Designing an antibody against a RelE/ParE family toxin

An arginine on a surface loop, just past a pair of prolines, sits in the middle of this binding site, and both chains of the starting antibody reach for it. The target is a RelE/ParE family toxin from a type II toxin-antitoxin system, and the binder is an antibody Fv.

Target sequence: MAIKTFRQSWLEEFWHTGKHKRAPAELEARLLRKMDMLNRAAALKDLQAPPSNRLHALRGDREGQWAISVSGSWRLCFRFQAGDIFDLELVQYH

Starting binder: VH: EVQLQQSGPELVKPGASVKISCKASGYISDDFYDNWMKQSPEKSLEWIGEIDLLDGYTTDNQKFKAKATLTVDKSSSTAYMQLKSLTSEDSAVYYCARDSGLYWGQGTSVTVSS VL: DIVLTQSPASLAVSLGQRATISCRASESSPDAEFANRQWYQQKPGQPPKVLIYALDYLFSGVPARFSGSGSGTDFSLNIHPVEEDDIAMYFCQQFFQGLTTFGGGTKLEIK

Co-folded model of the target and the binder:
């Protein structure tokens, strides 16, 4: 499993360089760790460990996407196709 | 290896408030949610709510929203639960748990005496 | 509200036999396969200890005679073979859509 595309260009830059001004500073280490999990997992089910990932399918306007938690209010959303991750996006919920 | 240490037992009068603490004594690799549970002798475990230790974001069980307030001290990674307006129905053992229930505190007994 | 119905409330099993504890969620979901479903053991005077997380992942240090399974709204804990050290309360738990819910508990005894 590998991250193939990003919905946010700043998130792609952050993934390749380890920093970006738009990445929430307090989340940088967690965000990199979660993105590394996405890039290294053998299957979608592997993302259920650790359980705090809270892997789930999204509905409504985001139907066809999946999410894992980065914090209580921040999620990584993505599409899963042909064993790879597409349209990776960092989203904050309220 | 990892231990969650909760504050000691509380014996209090009706109408009082108590504040229970929960602090980790070791490394937890994915430690950003602290959960709180109630266990009474007649009842199963009940989830009270959770708090993110980093950003303070909370999700509460509606049943406990007026009873319990969750807070965090980020510098020490110490979580707190305050129970207010205590009645005999609040007498229970209260647990904190982290890493999605992989680690639990030893429990804090709260006894509300009339 | 999501309710977890755990059964049986009490179970007596001979040493070496199989114990099965069941849990049923009150609502189905298209992504129920990925609901975080866990099992805990609790002995008197102790906090709960996790046995199984993410439906069927065995927690580190837990004996392989414990296993989890399930599909749809139903999930179960199996203990085979049952040993004397397994006398305890057992609880199921689900995390789904931001909510944590526990089952009512099962007391396991040896015949």
């Amino acid at each position: 499993m590998a991250i193939k595309t990003f919905r946010q260009s700043w998130l792609e830059e952050f993934w390749h360089t380890g920093k970006h001004k738009r990445a929430p500073a307090e989340l940088e280490a967690r965000l990199l760790r979660k993105m590394d999990m996405l890039n290294r997992a053998a299957a979608l089910k592997d993302l259920q460990a650790p359980p705090s990932n809270r892997l789930h399918a999204l509905r409504g306007d985001r139907e066809g996407q999946w999410a894992i938690s980065v914090s209580g209010s921040w999620r990584l959303c993505f599409r899963f196709q042909a064993g790879d991750i597409f349209d990776l996006e960092l989203v904050q919920y309220h | 290896e990892v231990q969650l240490q909760q504050s000691g037992p509380e014996l209090v009068k009706p109408g009082a408030s108590v504040k229970i603490s929960c602090k980790a004594s070791g490394y937890i690799s994915d430690d950003f949610y602290d959960n709180w549970m109630k266990q009474s002798p007649e009842k199963s475990l009940e989830w009270i709510g959770e708090i993110d230790l980093l950003d303070g974001y909370t999700t509460d069980n509606q049943k406990f929203k007026a009873k319990a307030t969750l807070t965090v001290d980020k510098s020490s990674s110490t979580a707190y639960m305050q129970l207010k307006s205590l009645t005999s129905e609040d007498s229970a053992v209260y647990y904190c748990a982290r890493d999605s229930g992989l680690y639990w505190g030893q429990g804090t007994s709260v006894t509300v005496s009339s | 509200d999501i309710v977890l119905t755990q059964s049986p409330a009490s179970l007596a099993v001979s040493l070496g036999q199989r114990a099965t504890i069941s849990c049923r969620a009150s609502e189905s979901s298209p992504d129920a396969e990925f609901a975080n479903r866990q099992w805990y053991q609790q002995k008197p005077g102790q906090p709960p200890k996790v046995l199984i997380y993410a439906l069927d992942y065995l927690f580190s240090g837990v004996p392989a005679r414990f296993s989890g399974s399930g599909s749809g709204t139903d999930f179960s804990l199996n203990i085979h073979p049952v040993e004397e050290d397994d006398i305890a309360m057992y609880f199921c738990q689900q995390f789904f859509q931001g909510l944590t819910t526990f089952g009512g508990g099962t007391k396991l005894e040896i015949k």

Every structure and every change in binding here comes from a prediction model, and none is measured. HC and LC mark the binder's heavy and light chains, and residues with neither tag belong to the target. Numbering runs sequentially along each chain rather than following an antibody scheme. Each mutant is made from the current lead and compared with it.

Q: Is LC Tyr53Trp/Phe96Met favourable or unfavourable for binding?

A: Unfavourable, in the prediction. LC Tyr53, a framework residue, rests on the target's Pro51, and the larger tryptophan covers Pro50 too. LC Gln38 also reaches Pro51, but LC Tyr57 loses Ala49, so the extra bulk may unsettle its neighbours. LC position 96 has no lasting contact in either form, though it could share the blame.

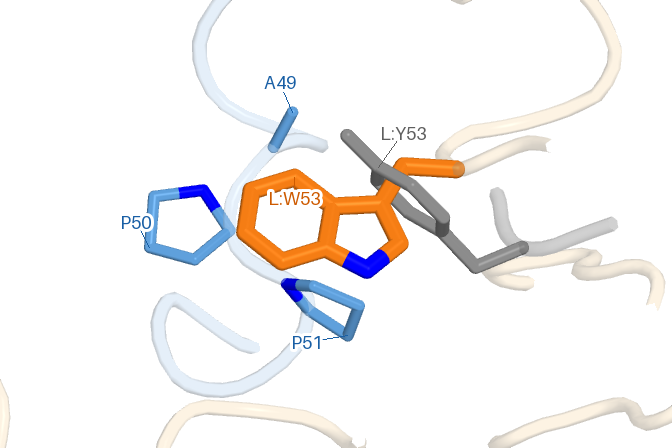
LC Tyr53Trp beside Ala49, Pro50 and Pro51, with the old side chain gray, the new one orange and target residues blue. These views use one predicted model apiece and draw its polar contacts as dashes; only those that persist from model to model count as bonds in the text.

Q: Does HC Tyr57Ile show enhanced affinity over the current lead?

A: No, predicted affinity is comparable. This CDR-H2 tyrosine lies across Gly72, Ser73 and His94, while isoleucine keeps only Ser73. HC Asp52 also loses its salt bridge to Arg30, and HC Asp55 its hydrogen bond to Ser71. The contacts don't explain why this costs so little.

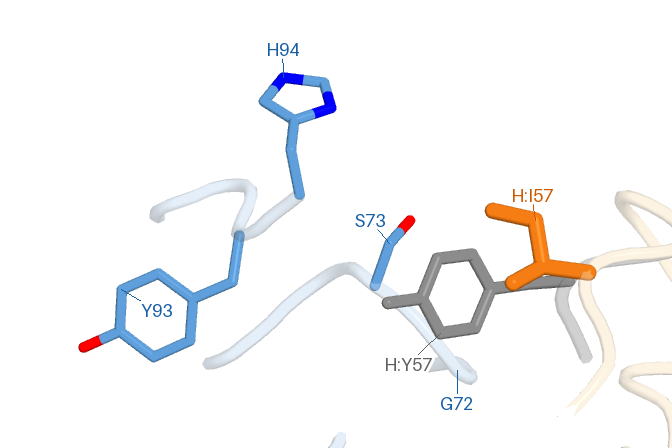
HC Tyr57Ile near Gly72, Ser73 and His94.

Q: Does HC Tyr33Arg with LC Ala35Met make a better or a worse binder?

A: A better one, as modelled, and it becomes the current lead. HC Tyr33 in CDR-H1 lies against Ser52, Arg54, Ser71 and Gly72, hydrogen bonding to the Ser71 backbone. Arginine instead bonds to Ser69 and the Ser52 backbone, and packs against Arg54 despite their like charges. Its long reach and hydrogen-bond donors plausibly suit this serine-rich patch. LC position 35 only grazes Gln48 either way, but neither edit is tested alone.

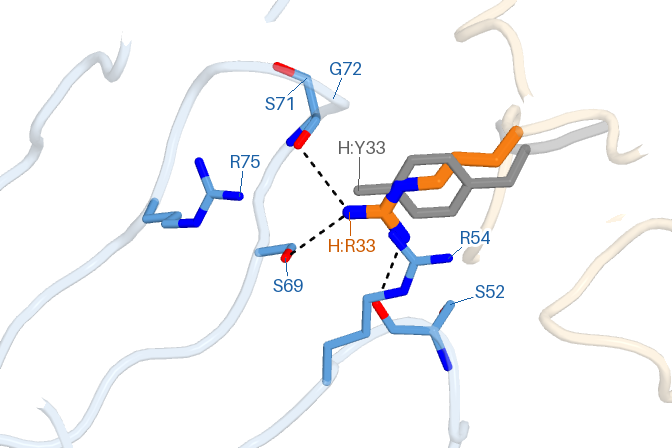
HC Tyr33Arg among Ser52, Arg54, Ser69 and Ser71.

Q: Does HC Asp30Gln/Leu102Gln improve the binder?

A: No, it is predicted to be worse. In the current lead, HC Asp30 forms a salt bridge with the target's Arg33 and touches Pro50, while glutamine only brushes Arg30 and Arg33. In CDR-H3, HC Leu102 leans on Pro51, a contact the polar glutamine gives up. The salt bridge from LC Asp56 to Lys45 goes too.

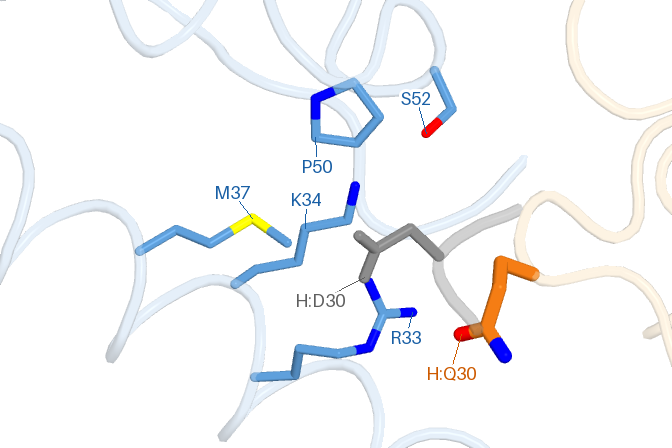
HC Asp30Gln near the target's Arg33, Lys34 and Pro50.

Q: Is HC Asp30Gln by itself a neutral change?

A: Yes, computed binding is about the same, and the lead stays. Glutamine trades the salt bridge for packing on Arg33, and its backbone hydrogen bonds to Arg30. The charge therefore seems dispensable, which points to HC Leu102Gln, alone or in combination, as the previous mutant's problem. A proline ring is a natural partner for a nonpolar side chain.

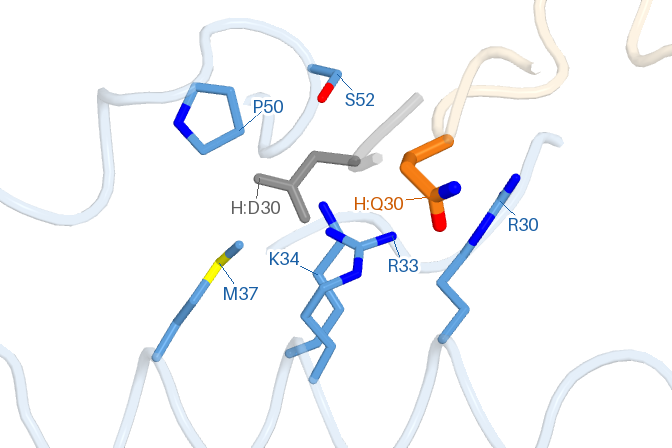
HC Asp30Gln near the target's Arg30, Arg33 and Pro50.

Q: Is LC Phe34Tyr/Asn36Ile favourable or unfavourable?

A: The model finds it unfavourable. LC Phe34 in CDR-L1 nestles against Gln48, Leu55 and Trp66, and its backbone hydrogen bonds to Gln48. Tyrosine keeps all this and adds Leu44 and Lys45. LC position 36 goes from skimming Pro51 to packing on Arg54, and nearby loop residues pick up Ala57 and Arg59. These added contacts offer no clear reason for the decline.

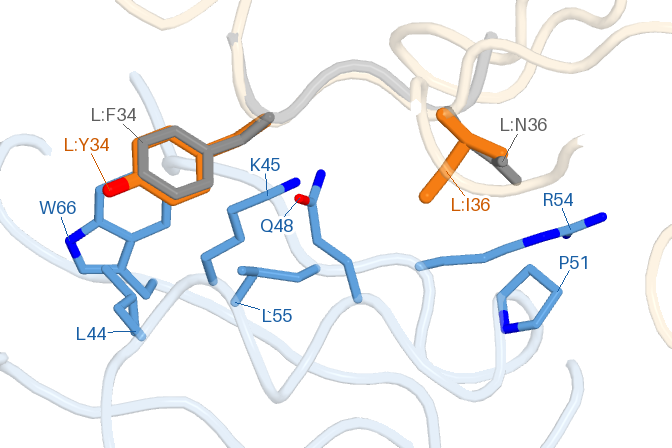
LC Phe34Tyr/Asn36Ile with Gln48, Pro51, Arg54, Leu55 and Trp66.

Q: Does HC Leu102Trp with LC Tyr57Asp enhance affinity?

A: No, predicted affinity is diminished. Tryptophan still sits on Pro51, so the visible damage is in CDR-L2. There LC Tyr57 packs against Lys45 and Ala49 and hydrogen bonds to the Lys45 backbone. Aspartate makes no stable contact, and LC Tyr53 loses Ala49 as well. A negative charge near lysine probably cannot replace the ring's reach, although the tryptophan may contribute to the loss.

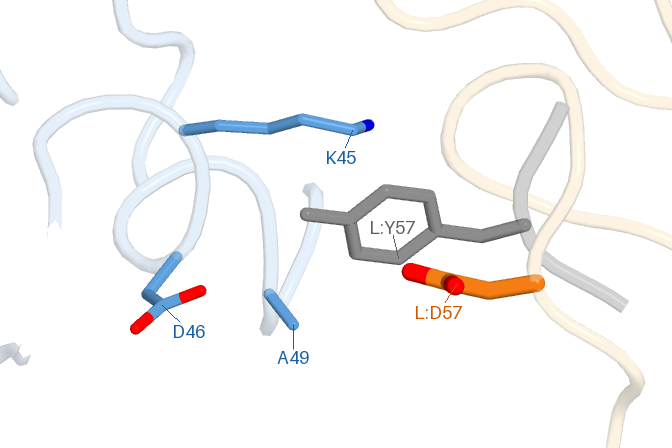
LC Tyr57Asp beside Lys45, Asp46 and Ala49.

Q: Does HC Phe32Leu/Leu54Ile give a better or a worse binder?

A: Neither; it stays comparable in the model. Both original side chains lean on the target's Arg30. HC Leu32 keeps only a light touch, HC Ile54 shifts to Glu26 and Leu27, and HC Arg33 gains Ser71. This helix seems to accept different nonpolar shapes.

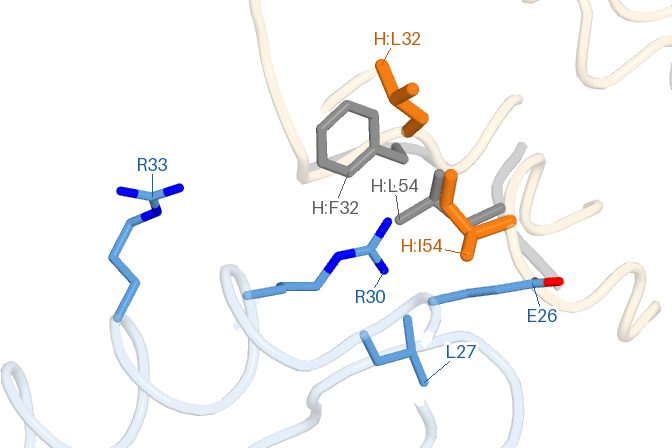
HC Phe32Leu/Leu54Ile beside Glu26, Leu27 and Arg30.

Q: Does HC Arg33Asn/Asn35Arg make this a better binder?

A: No, a worse one by prediction. The short asparagine at HC position 33 loses the hydrogen bonds to Ser52 and Ser69. At HC position 35, arginine replaces a faint contact with Arg54 by a close approach of like charges. An arginine here is apparently tolerable when it also makes hydrogen bonds, and this one makes none to the target.

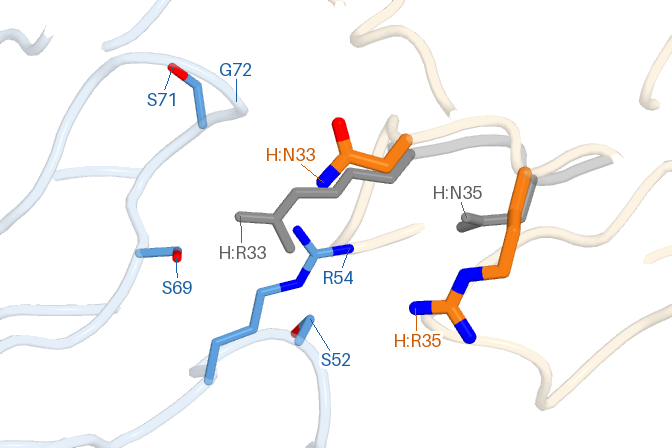
HC Arg33Asn/Asn35Arg near Ser52, Arg54 and Ser69.

Q: Is HC Tyr57Asn with LC Gln38Ile neutral for binding?

A: No, it is predicted to be strongly detrimental. Asparagine hardly reaches Gly72 and Ser73, where tyrosine packs, and LC position 38 loses its slight contact with Pro51. Since isoleucine is tolerated at HC position 57 in the starting design, nonpolar bulk may be what counts there. The LC edit could also be responsible, perhaps by disturbing how the two chains meet.

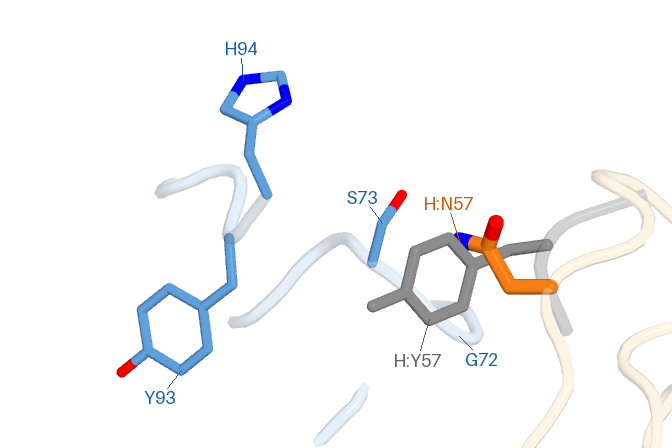
HC Tyr57Asn near Gly72, Ser73 and His94.

Q: Is LC Asp31His/Gln97Glu favourable or unfavourable?

A: Favourable, as computed, and it takes over as the current lead. In CDR-L1, histidine exchanges the aspartate's hydrogen bond to the Ala57 backbone for packing on Ala57 and Trp66. In CDR-L3, glutamate turns a glancing contact with Arg59 into a salt bridge. A ring beside tryptophan and an acid beside arginine both make sense, and the credit cannot be divided.

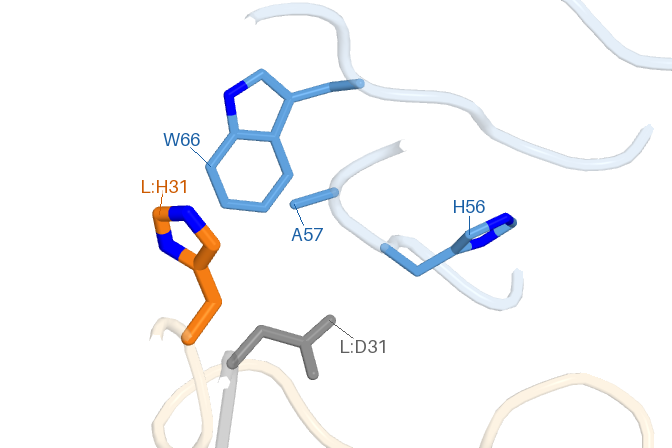
LC Asp31His beside Ala57 and Trp66.

Q: Does HC Ser100Asp show enhanced affinity over the current lead?

A: Yes, predicted affinity is enhanced, and this edit is carried forward. The CDR-H3 serine packs only on Pro51. Aspartate keeps that, adds Ser52 and forms a salt bridge with Arg54. Around it, HC Asp99 gains a hydrogen bond to Ser52 and LC Asn36 gains one to the Pro51 backbone. As a lone edit, this is good evidence that the model favours an acid here, probably because it complements Arg54.

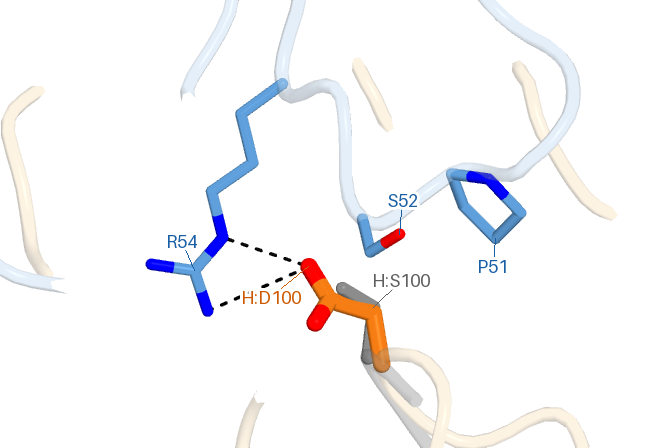
HC Ser100Asp with Pro51, Ser52 and Arg54.

Q: Does HC Ser29Asp/Phe32Leu make a better or a worse binder?

A: Neither; expected binding is comparable. HC position 29 stays at the fringe of the target's Arg33, forming no salt bridge even as an acid. HC Phe32 contacts Arg30, Ser52 and Ser71, while leucine drops Ser71, adds Lys34 and Ser69, and makes a backbone hydrogen bond to Arg30. Again, the aromatic ring looks optional.

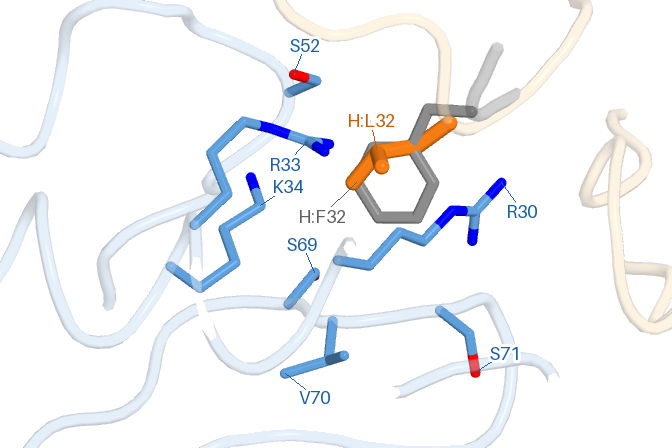
HC Phe32Leu among Arg30, Lys34, Ser52, Ser69 and Ser71.

Q: Does HC Tyr57Thr/Asp100Arg improve the binder?

A: No, it is predicted to be far worse. The model cannot place this mutant with confidence, so there are no new contacts to read. It removes the ring covering Gly72 and Ser73 and turns an acidic partner of Arg54 into a positive charge. Either could plausibly do the damage.

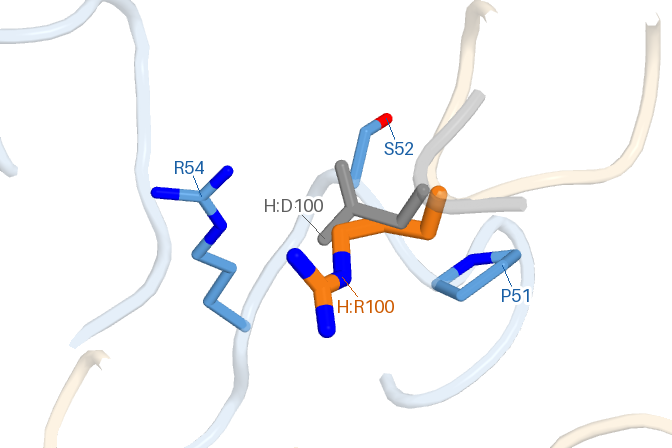
HC Asp100Arg near Pro51, Ser52 and Arg54.

Q: Is HC Asp99Asn a neutral change?

A: Yes, it looks neutral in the model. The aspartate's hydrogen bond to Ser52 gives way to weak contact with Pro50, Pro51 and Ser52. Unlike HC Asp100, this CDR-H3 acid has no salt bridge with the target, which may be why its charge matters little.

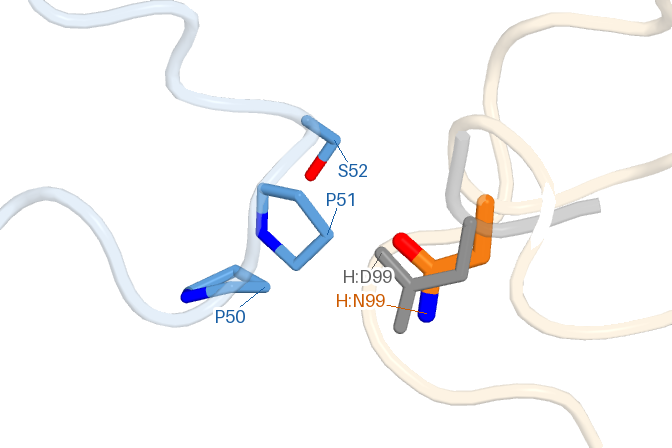
HC Asp99Asn beside Pro50, Pro51 and Ser52.

Q: Is LC Ala54Gln favourable or unfavourable?

A: Unfavourable for predicted binding. This CDR-L2 alanine sits against Gln48 with its backbone hydrogen bonded to Lys45. Glutamine gains a hydrogen bond to Gln48 and touches Pro51, but the Lys45 bond disappears. HC Asp99 and LC Asn36 also lose their hydrogen bonds, and LC Tyr53 loses Ala49. The longer side chain likely crowds a close fit.

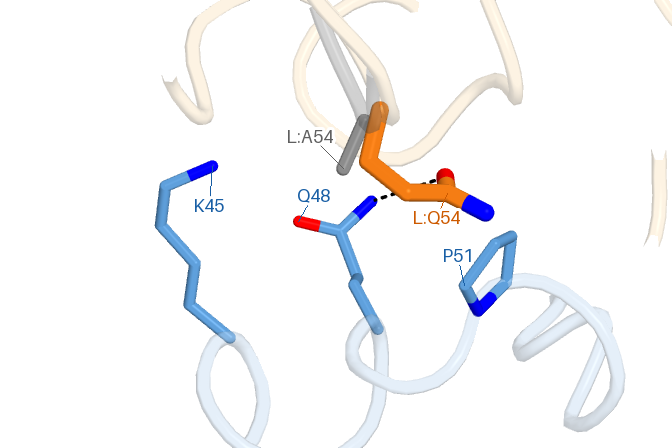
LC Ala54Gln with Lys45, Gln48 and Pro51.

The best design overall carries HC Tyr33Arg/Ser100Asp and LC Asp31His/Ala35Met/Gln97Glu. It is predicted to bind far better than the start, with a confidently modelled interface.

Final binder: VH: EVQLQQSGPELVKPGASVKISCKASGYISDDFRDNWMKQSPEKSLEWIGEIDLLDGYTTDNQKFKAKATLTVDKSSSTAYMQLKSLTSEDSAVYYCARDDGLYWGQGTSVTVSS VL: DIVLTQSPASLAVSLGQRATISCRASESSPHAEFMNRQWYQQKPGQPPKVLIYALDYLFSGVPARFSGSGSGTDFSLNIHPVEEDDIAMYFCQQFFEGLTTFGGGTKLEIK

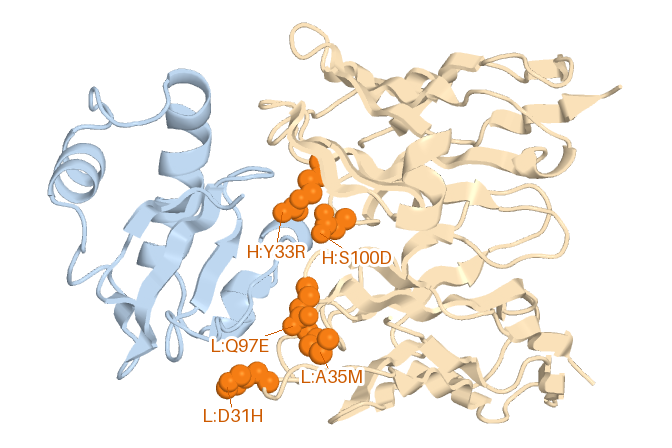
The final complex, with the target pale blue, the binder pale orange and side chains that differ from the start as orange spheres.

So what does this target want? The predictions favour acids aimed squarely at its arginines: HC Asp100 joining HC Glu50 at Arg54, and LC Glu97 at Arg59. The acids at HC positions 30 and 99 look replaceable. At HC position 33, the model favours a long hydrogen-bond donor that reaches Ser52 and Ser69.

Elsewhere it favours packing: nonpolar HC Leu102 on Pro51, a bulky HC position 57 over Gly72 and Ser73, LC Tyr57 along Lys45 and Ala49, LC Phe34 and His31 around Trp66, and a small LC Ala54 against Gln48. HC positions 32 and 54 tolerate other nonpolar side chains.

The predictions argue against further positive charge near Arg54, polar replacements at HC positions 57 and 102 or LC position 57, and extra bulk at LC positions 53 and 54. Most of these lessons come from paired edits, so the firmest are the acid at HC position 100 and the alanine over glutamine at LC position 54.